# Binder mutations against a fungal HPt domain

The target is an HPt domain-containing protein from leotiomyceta: MSIPGAEDQIDPATFEQILEMDEDEVEREFSKSIVYDFFGQADQTFKKMDKELEKKEGKYLKELSELGHFLKGSSATLGLTKVKDSCEKIQHYGQLKDDAGTKDITEDKAQENLAKIIKQAKTEFTDVKEILKEFYQDKGDDEEEEEEEAPAAAAAAKA

The starting design is a 65-residue minibinder: SRRERRRRLVRELLERMREERDEDPKNEALRRWFMRIANFLKRFFPGDPEIVRMAEKRLRILESQ

Predicted structure:
Amino acid sequence: MSIPGAEDQIDPATFEQILEMDEDEVEREFSKSIVYDFFGQADQTFKKMDKELEKKEGKYLKELSELGHFLKGSSATLGLTKVKDSCEKIQHYGQLKDDAGTKDITEDKAQENLAKIIKQAKTEFTDVKEILKEFYQDKGDDEEEEEEEAPAAAAAAKA
Amino acid sequence: SRRERRRRLVRELLERMREERDEDPKNEALRRWFMRIANFLKRFFPGDPEIVRMAEKRLRILESQ
């Protein structure tokens, strides 16, 4: 894993395979583009989940299940294990199933579980998003000379 | 070679995508996500005809579903 200490949030075997596809290990244009595209898709999907759970109109549980399954599948592609596992629970609750997807639950219980797990999934997503944003900004050689033009005392004042 | 290793990794990625797709073949958002990945492969590796061929085959399958 190129990101030590994150092995429980990002499966190293899966994510490293994507990193190895990059032609340039400094720029990492391919892997970065996939990861940042996922960030945008996930942000939009969580917003849709909030609206569906708030309105509770029509087949909102089926929609929530489909949104959960999408995030489970897309996060699995990148190895984001906690996000994947939480979104699988969203999928199951939207199907009126328990955590494991095996036993039926009531709609009231599903609504309660969905509110909790969507909040948890958002936290897990935010955490891994910050880890990956740090990883891609710190490209391994740190030659960021462009803004040392703020050599103003401001840099010294930040100590 | 690095090119041959990348081709292997792309093949493995596309196989994982196919497996995930087979678990929920009616999920339109997931189908579109996998189409986006296949298009990224073409965009970033246009000089590798094997990667382009694999991505185009995947796209044809996804478009037919």
């Amino acid at each position: 894993m190129s990101i030590p200490g994150a092995e429980d949030q990002i499966d190293p075997a899966t994510f490293e395979q994507i990193l190895e596809m990059d032609e340039d290990e400094v720029e990492r244009e391919f892997s970065k583009s996939i990861v940042y595209d996922f960030f945008g898709q996930a942000d939009q999907t969580f917003k849709k989940m909030d609206k569906e759970l708030e309105k509770k109109e029509g087949k909102y549980l089926k929609e929530l299940s489909e949104l959960g399954h999408f995030l489970k599948g897309s996060s699995a592609t990148l190895g984001l294990t906690k996000v994947k596992d939480s979104c699988e629970k969203i999928q199951h609750y939207g199907q009126l199933k328990d955590d494991a997807g095996t036993k039926d639950i009531t709609e009231d219980k599903a609504q309660e579980n969905l509110a909790k797990i969507i909040k948890q999934a958002k936290t897990e997503f935010t955490d891994v998003k910050e880890i990956l944003k740090e990883f891609y900004q710190d490209k391994g050689d740190d030659e960021e000379e462009e803004e040392e033009e703020a050599p103003a005392a401001a840099a010294a004042a930040k100590a | 070679s690095r090119r041959e290793r990348r081709r292997r990794l792309v093949r493995e990625l596309l196989e994982r995508m196919r497996e995930e797709r087979d678990e929920d073949p009616k999920n339109e958002a997931l189908r579109r996500w996998f189409m986006r990945i296949a298009n990224f492969l073409k965009r970033f590796f246009p000089g590798d005809p094997e990667i382009v061929r694999m991505a185009e085959k995947r796209l044809r399958i996804l478009e037919s579903q």

The site is mostly helical. It includes the target's hydrophobic Met21, Phe30, Ile34, Phe38 and Phe70, its acidic Glu20, Glu23 and Asp37, and its polar Gln41 and His69. The binder meets it with two helices and adjoining loops.

All structures and binding outcomes here come from computation, not measurement. Each design is made from, and compared with, the best so far, called the reference. Mutations always refer to the binder.

## 1. What happens with glutamine in place of both Arg2 and Arg5?

Predicted binding is about the same, so the starting design remains the reference. At the beginning of the binder's first helix, Arg2 hydrogen-bonds to the backbone of target Asp22 and Glu23, and Arg5 forms a salt bridge with target Glu20. The neutral glutamines give up these bonds, which suggests that they contribute little.

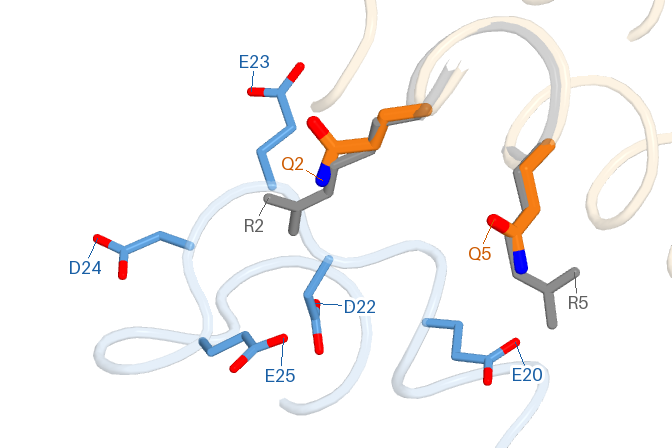
Glutamine in place of Arg2 and Arg5 near target Glu20, Asp22 and Glu23, with old side chains gray, new ones orange and target residues blue. Throughout, dashed lines are the polar contacts of just the one model drawn; the text counts only contacts that most of the models share.

## 2. How does the binder fare with tyrosine in place of Glu20 and leucine in place of Phe45?

It matches the reference in silico, and neither mutation is kept. On the first helix, Tyr20 retains the contact with target Gly73 and also reaches Ala76. After the second helix, the smaller Leu45 still touches target Glu23 but loses Met21 and Phe30. A gain may offset a loss, or neither may matter.

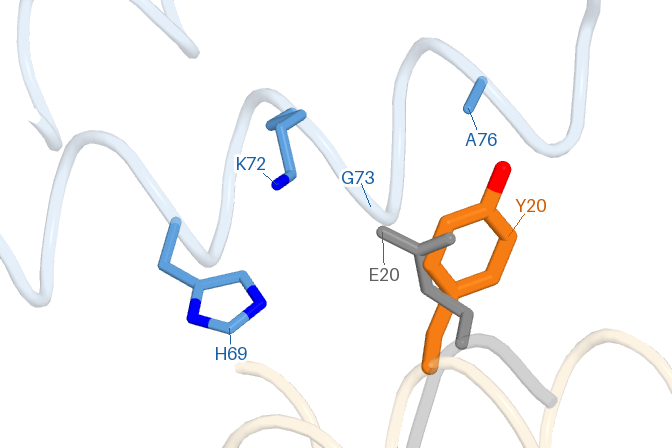
Tyrosine in place of Glu20, beside target Gly73 and Ala76.

## 3. What about lysine in place of Arg2?

Predicted binding holds steady, and the reference stands. Lysine keeps the positive charge but lacks arginine's forked hydrogen-bonding tip, and it finds no lasting partner. The bonds to the backbone of target Asp22 and Glu23 again appear dispensable.

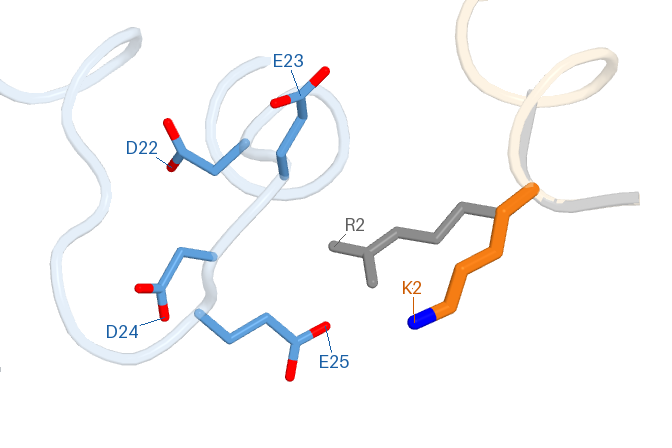
Lysine in place of Arg2, near target Asp22 and Glu23.

## 4. What comes of lysine in place of Glu23?

This mutation is predicted to boost binding, and the design becomes the reference. Binder Glu23, at the end of the first helix, forms a salt bridge with target Lys72, whereas the lysine only grazes target His69. That exchange does not explain the gain.

Elsewhere, binder Arg2 trades a backbone bond for a salt bridge with target Glu25, Glu12 hydrogen-bonds to target Gln17, and Leu30 meets target Ser74. The binder may sit a little better, or the charge reversal may suit a target that is acidic overall.

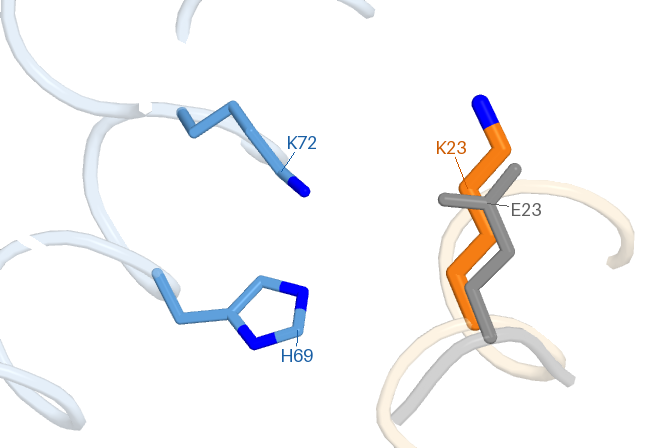
Lysine in place of Glu23, near target His69 and Lys72.

## 5. Does lysine in place of Arg5 make a difference?

Hardly any is predicted, and the mutation is not retained. Although still positive, Lys5 only brushes target Glu20, arginine's salt-bridge partner. Ion pairs at an interface's edge often add little, because water serves the charges nearly as well.

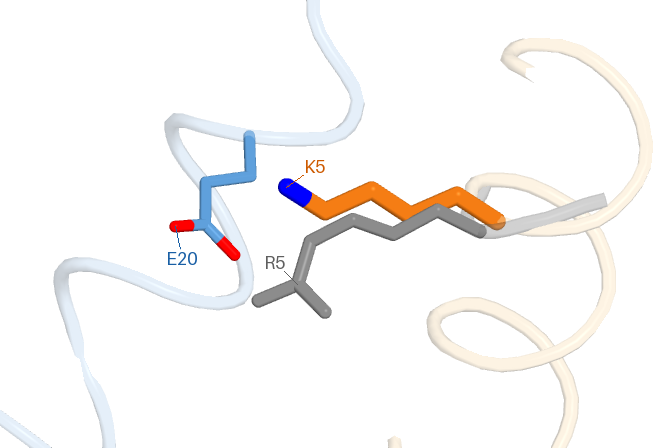
Lysine in place of Arg5, beside target Glu20.

## 6. What is the effect of asparagine in place of Leu41?

Predicted binding is weaker, so the leucine stays. From the binder's second helix, either side chain touches target Phe30, but asparagine puts a polar amide against the ring, probably a poor substitute for hydrocarbon. Binder Arg2 also loses its salt bridge with target Glu25, and Arg6 no longer rests against target Met21.

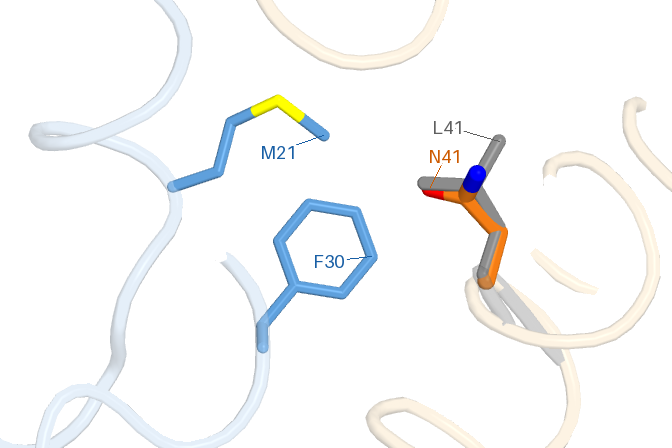
Asparagine in place of Leu41, with target Met21 and Phe30.

## 7. What follows from lysine in place of Ala29 and phenylalanine in place of Trp33?

The design outperforms the reference in silico and replaces it, carrying both second-helix mutations forward. Ala29 touches only target Phe70. The longer lysine keeps that contact, lies along target Leu67 and hydrogen-bonds to Gln41, making use of both its greasy stem and its polar tip.

Phe33 preserves tryptophan's contacts with target Phe38, Phe70 and Ser74. It loses Ile34, Thr77 and Leu78, and touches Asp37 without the former hydrogen bond. Meanwhile, binder Phe34 reaches target Thr77, Arg16 reaches target Thr14, and Glu20 reaches target Ala76. The smaller ring may let the helices settle more snugly, but neither mutation can be credited alone.

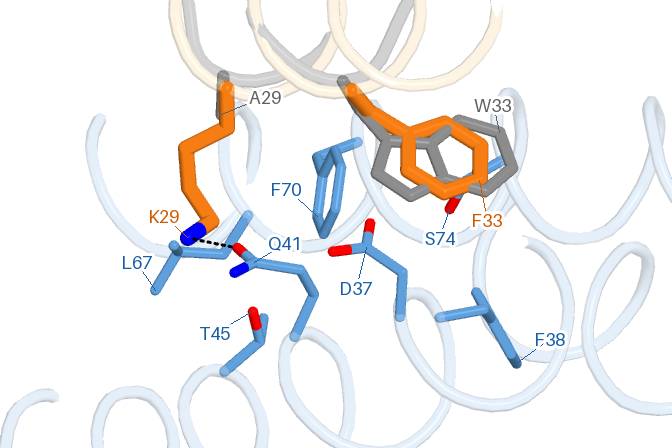
Lysine in place of Ala29 and phenylalanine in place of Trp33, among target Phe38, Gln41, Leu67 and Phe70.

## 8. How does asparagine in place of Arg5 compare?

It leaves predicted binding essentially unchanged, and Arg5 stays. Short and neutral, asparagine scarcely reaches target Glu20. As with glutamine and lysine, losing the salt bridge carries no evident cost.

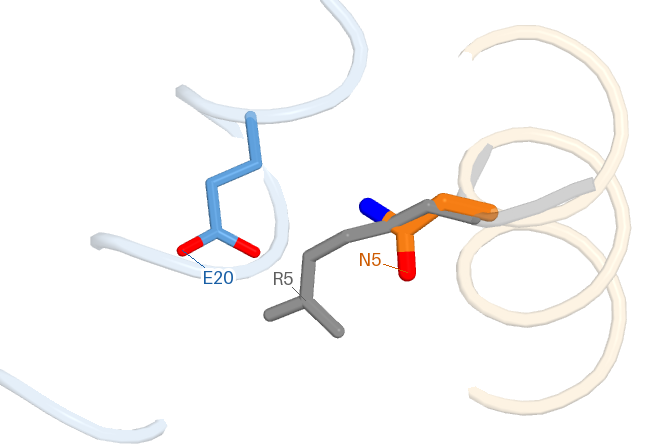
Asparagine in place of Arg5, near target Glu20.

## 9. What does histidine in place of Phe45 do?

The design is level with the reference in silico and is set aside. Histidine keeps a ring against target Glu23 and Phe30, and swaps packing against Met21 for a hydrogen bond to its backbone. Together with the earlier leucine, this suggests a tolerant loop position.

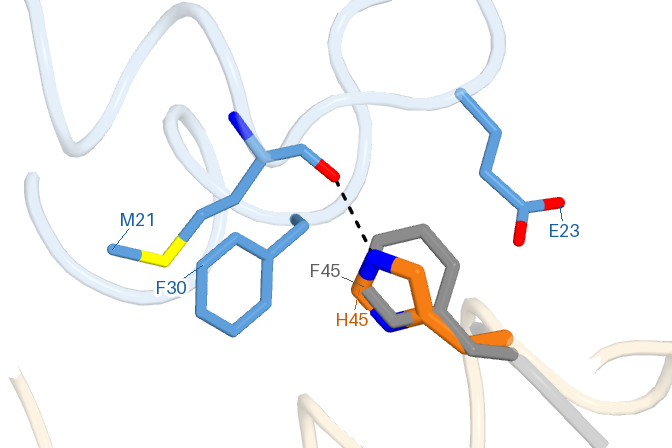
Histidine in place of Phe45, with target Met21, Glu23 and Phe30.

## 10. And leucine in place of Phe40?

No real change in binding is predicted, so the reference holds. From the second helix, leucine covers target Phe30, Ser33 and Ile34 as phenylalanine does, though it falls short of Asp37. Hydrophobic cover seems sufficient here without an aromatic ring.

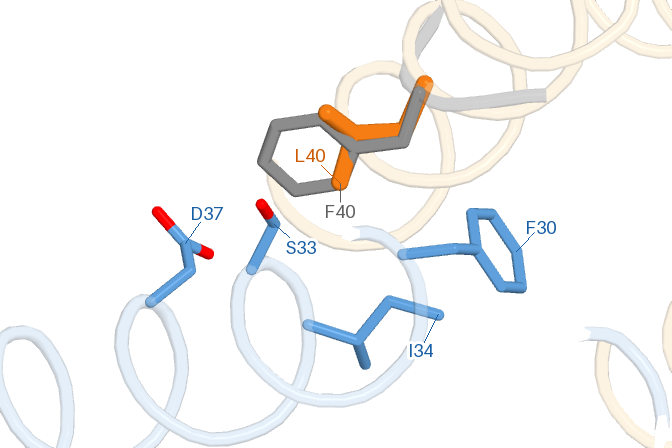
Leucine in place of Phe40, facing target Phe30, Ser33, Ile34 and Asp37.

## 11. What results from aspartate in place of Arg36?

Predicted binding is much the same, and the mutation is dropped. On the second helix, Arg36 touches target Gln41 and forms a salt bridge with Asp37. Aspartate instead sets a negative charge beside that acid, and binder Lys29 loses its hydrogen bond to target Gln41. The contacts suggest a penalty that does not appear, perhaps because water screens the charges.

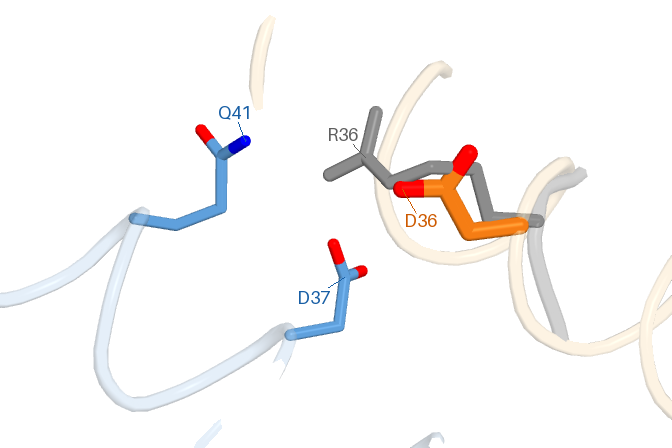
Aspartate in place of Arg36, near target Asp37 and Gln41.

## 12. Where does phenylalanine in place of Leu13 lead?

The design ties with the reference in silico and is not adopted. Leu13, midway along the first helix, rests against target Met21, and the larger ring also reaches Ile18, Ile34 and Thr77. However, binder Glu12 loses its bond to target Gln17, and Arg16 leaves target Thr14. There seems to be room for extra bulk, but no net benefit.

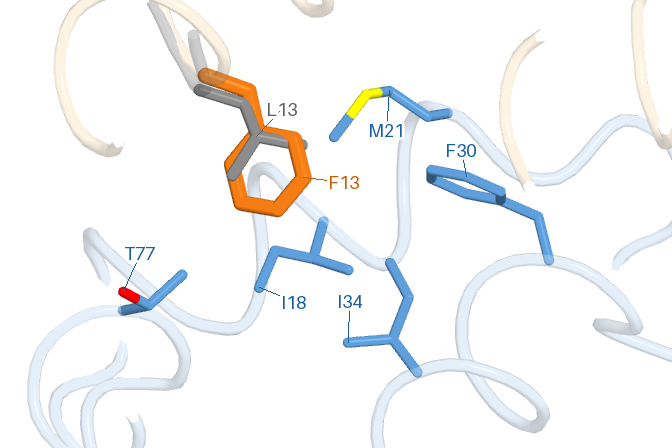
Phenylalanine in place of Leu13, among target Ile18, Met21, Ile34 and Thr77.

## 13. What if there is histidine in place of Arg2 and lysine in place of Arg5?

Predicted binding stays about where it is, and both arginines remain. His2 abandons the bond to the backbone of target Asp22, and Lys5 makes only glancing contact with target Glu20. This end of the helix again seems to supply little grip.

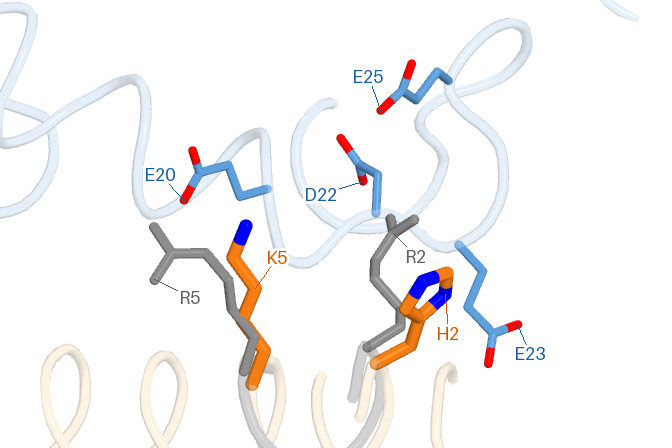
Histidine in place of Arg2 and lysine in place of Arg5, near target Glu20 and Asp22.

## 14. How about glutamate in place of Arg2?

This mutation is predicted to have little effect and is not kept. Glutamate loses the bond to the backbone of target Asp22 and forms no stable replacement. An acid might be expected to clash with this acidic loop, but it presumably stays out in the solvent.

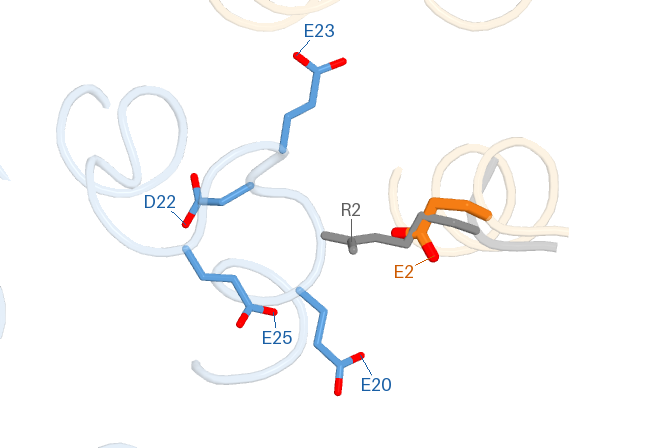
Glutamate in place of Arg2, near target Asp22, Glu23 and Glu25.

## 15. What happens with methionine in place of Arg6 and glutamate in place of Phe33?

The design underperforms in silico by a wide margin and is discarded. In the reference, Arg6 on the first helix lies against target Met21 and hydrogen-bonds to its backbone, while Phe33 nestles against target Phe38 and Phe70. The mutant adopts a different pose, with Met6 against target Ser33 and Ile34, and Glu33 close to the like charge of target Glu20.

Putting an acid where a ring meets an aromatic patch is a plausible cause, but the loss of Arg6 may share the blame.

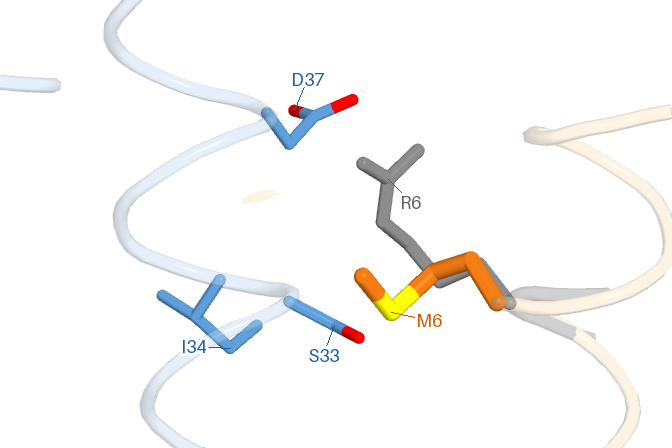
Methionine in place of Arg6 near target Ser33, Ile34 and Asp37, with the old binder laid onto the new pose.

## 16. What is the outcome with glutamate in place of Leu13?

It is predicted to diminish binding sharply, so Leu13 stays. The leucine sits against target Met21, but the mutant cannot be placed reliably, leaving no new contacts to interpret. Since phenylalanine is tolerated here, the likely problem is the cost of burying a charge against a hydrophobic surface.

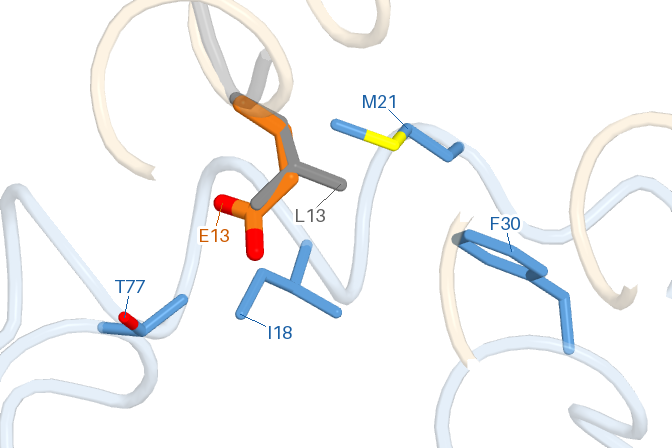
Glutamate in place of Leu13, laid onto the earlier pose among target Ile18, Met21, Phe30 and Thr77.

## 17. Does histidine in place of Asp24 change anything?

Predicted binding is comparable, and the reference is retained. In the loop between the binder's helices, Asp24 touches and hydrogen-bonds to target His69. Histidine keeps the contact without the bond, which therefore seems optional.

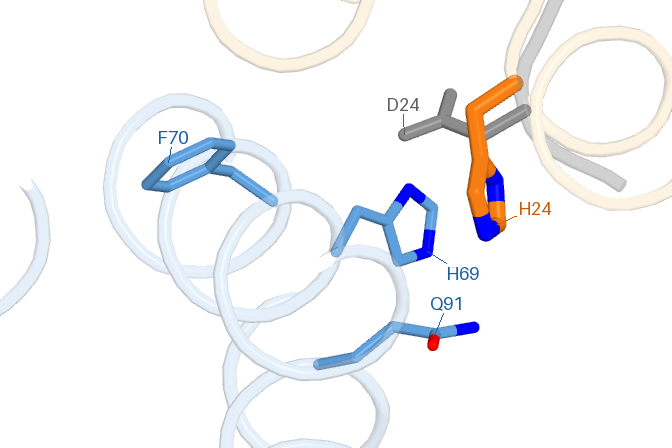
Histidine in place of Asp24, beside target His69 and Phe70.

## 18. What does aspartate in place of Asn27 bring?

The design performs like the reference in silico and does not replace it. In the same loop, Asn27 touches target Phe70 and hydrogen-bonds to the backbone of Glu66. Aspartate stays against Phe70 but bonds to target His69 and the Phe70 backbone, while binder Glu20 loses touch with target Gly73 and Ala76. These changes may roughly balance.

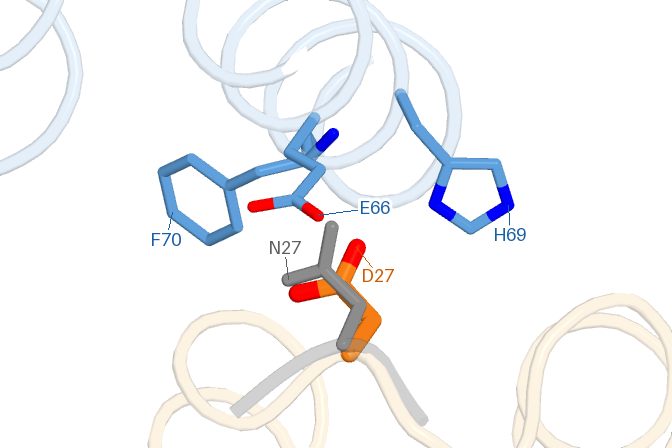
Aspartate in place of Asn27, with target Glu66, His69 and Phe70.

## Which design is best overall?

Design 7 is, with lysine in place of Glu23, lysine in place of Ala29 and phenylalanine in place of Trp33. Its predicted binding is far stronger than the starting design's, and its interface is modelled with confidence.

Its sequence is: SRRERRRRLVRELLERMREERDKDPKNEKLRRFFMRIANFLKRFFPGDPEIVRMAEKRLRILESQ

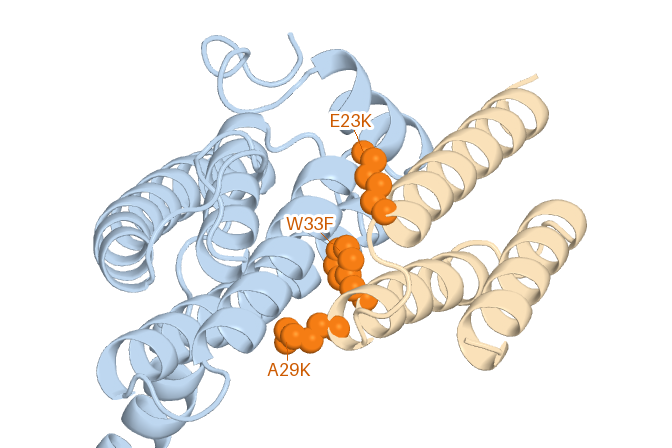
The final complex, with the target pale blue, the binder pale orange and the side chains that differ from the start as orange spheres.

## What does this target want from a binder?

The predictions favor hydrophobic side chains over the target's hydrophobic surface. Binder position 13, against target Met21, takes leucine or phenylalanine. Around target Phe30, position 41 prefers leucine to asparagine, and position 40 accepts either phenylalanine or leucine. Near target Phe38 and Phe70, the favored combination is Phe33 with Lys29, although their separate contributions are unknown. Lysine is also preferred to glutamate at position 23, for reasons the contacts leave unclear.

Polar contacts appear more negotiable. Binder positions 2, 5, 24, 27 and 36 tolerate the substitutions tried, as do positions 20 and 45, so a modelled salt bridge or hydrogen bond need not mean stronger predicted binding.

The predictions argue against charged or polar groups at the hydrophobic contacts: glutamate at position 13, asparagine at 41 and probably glutamate at 33, which is tested only together with the loss of Arg6.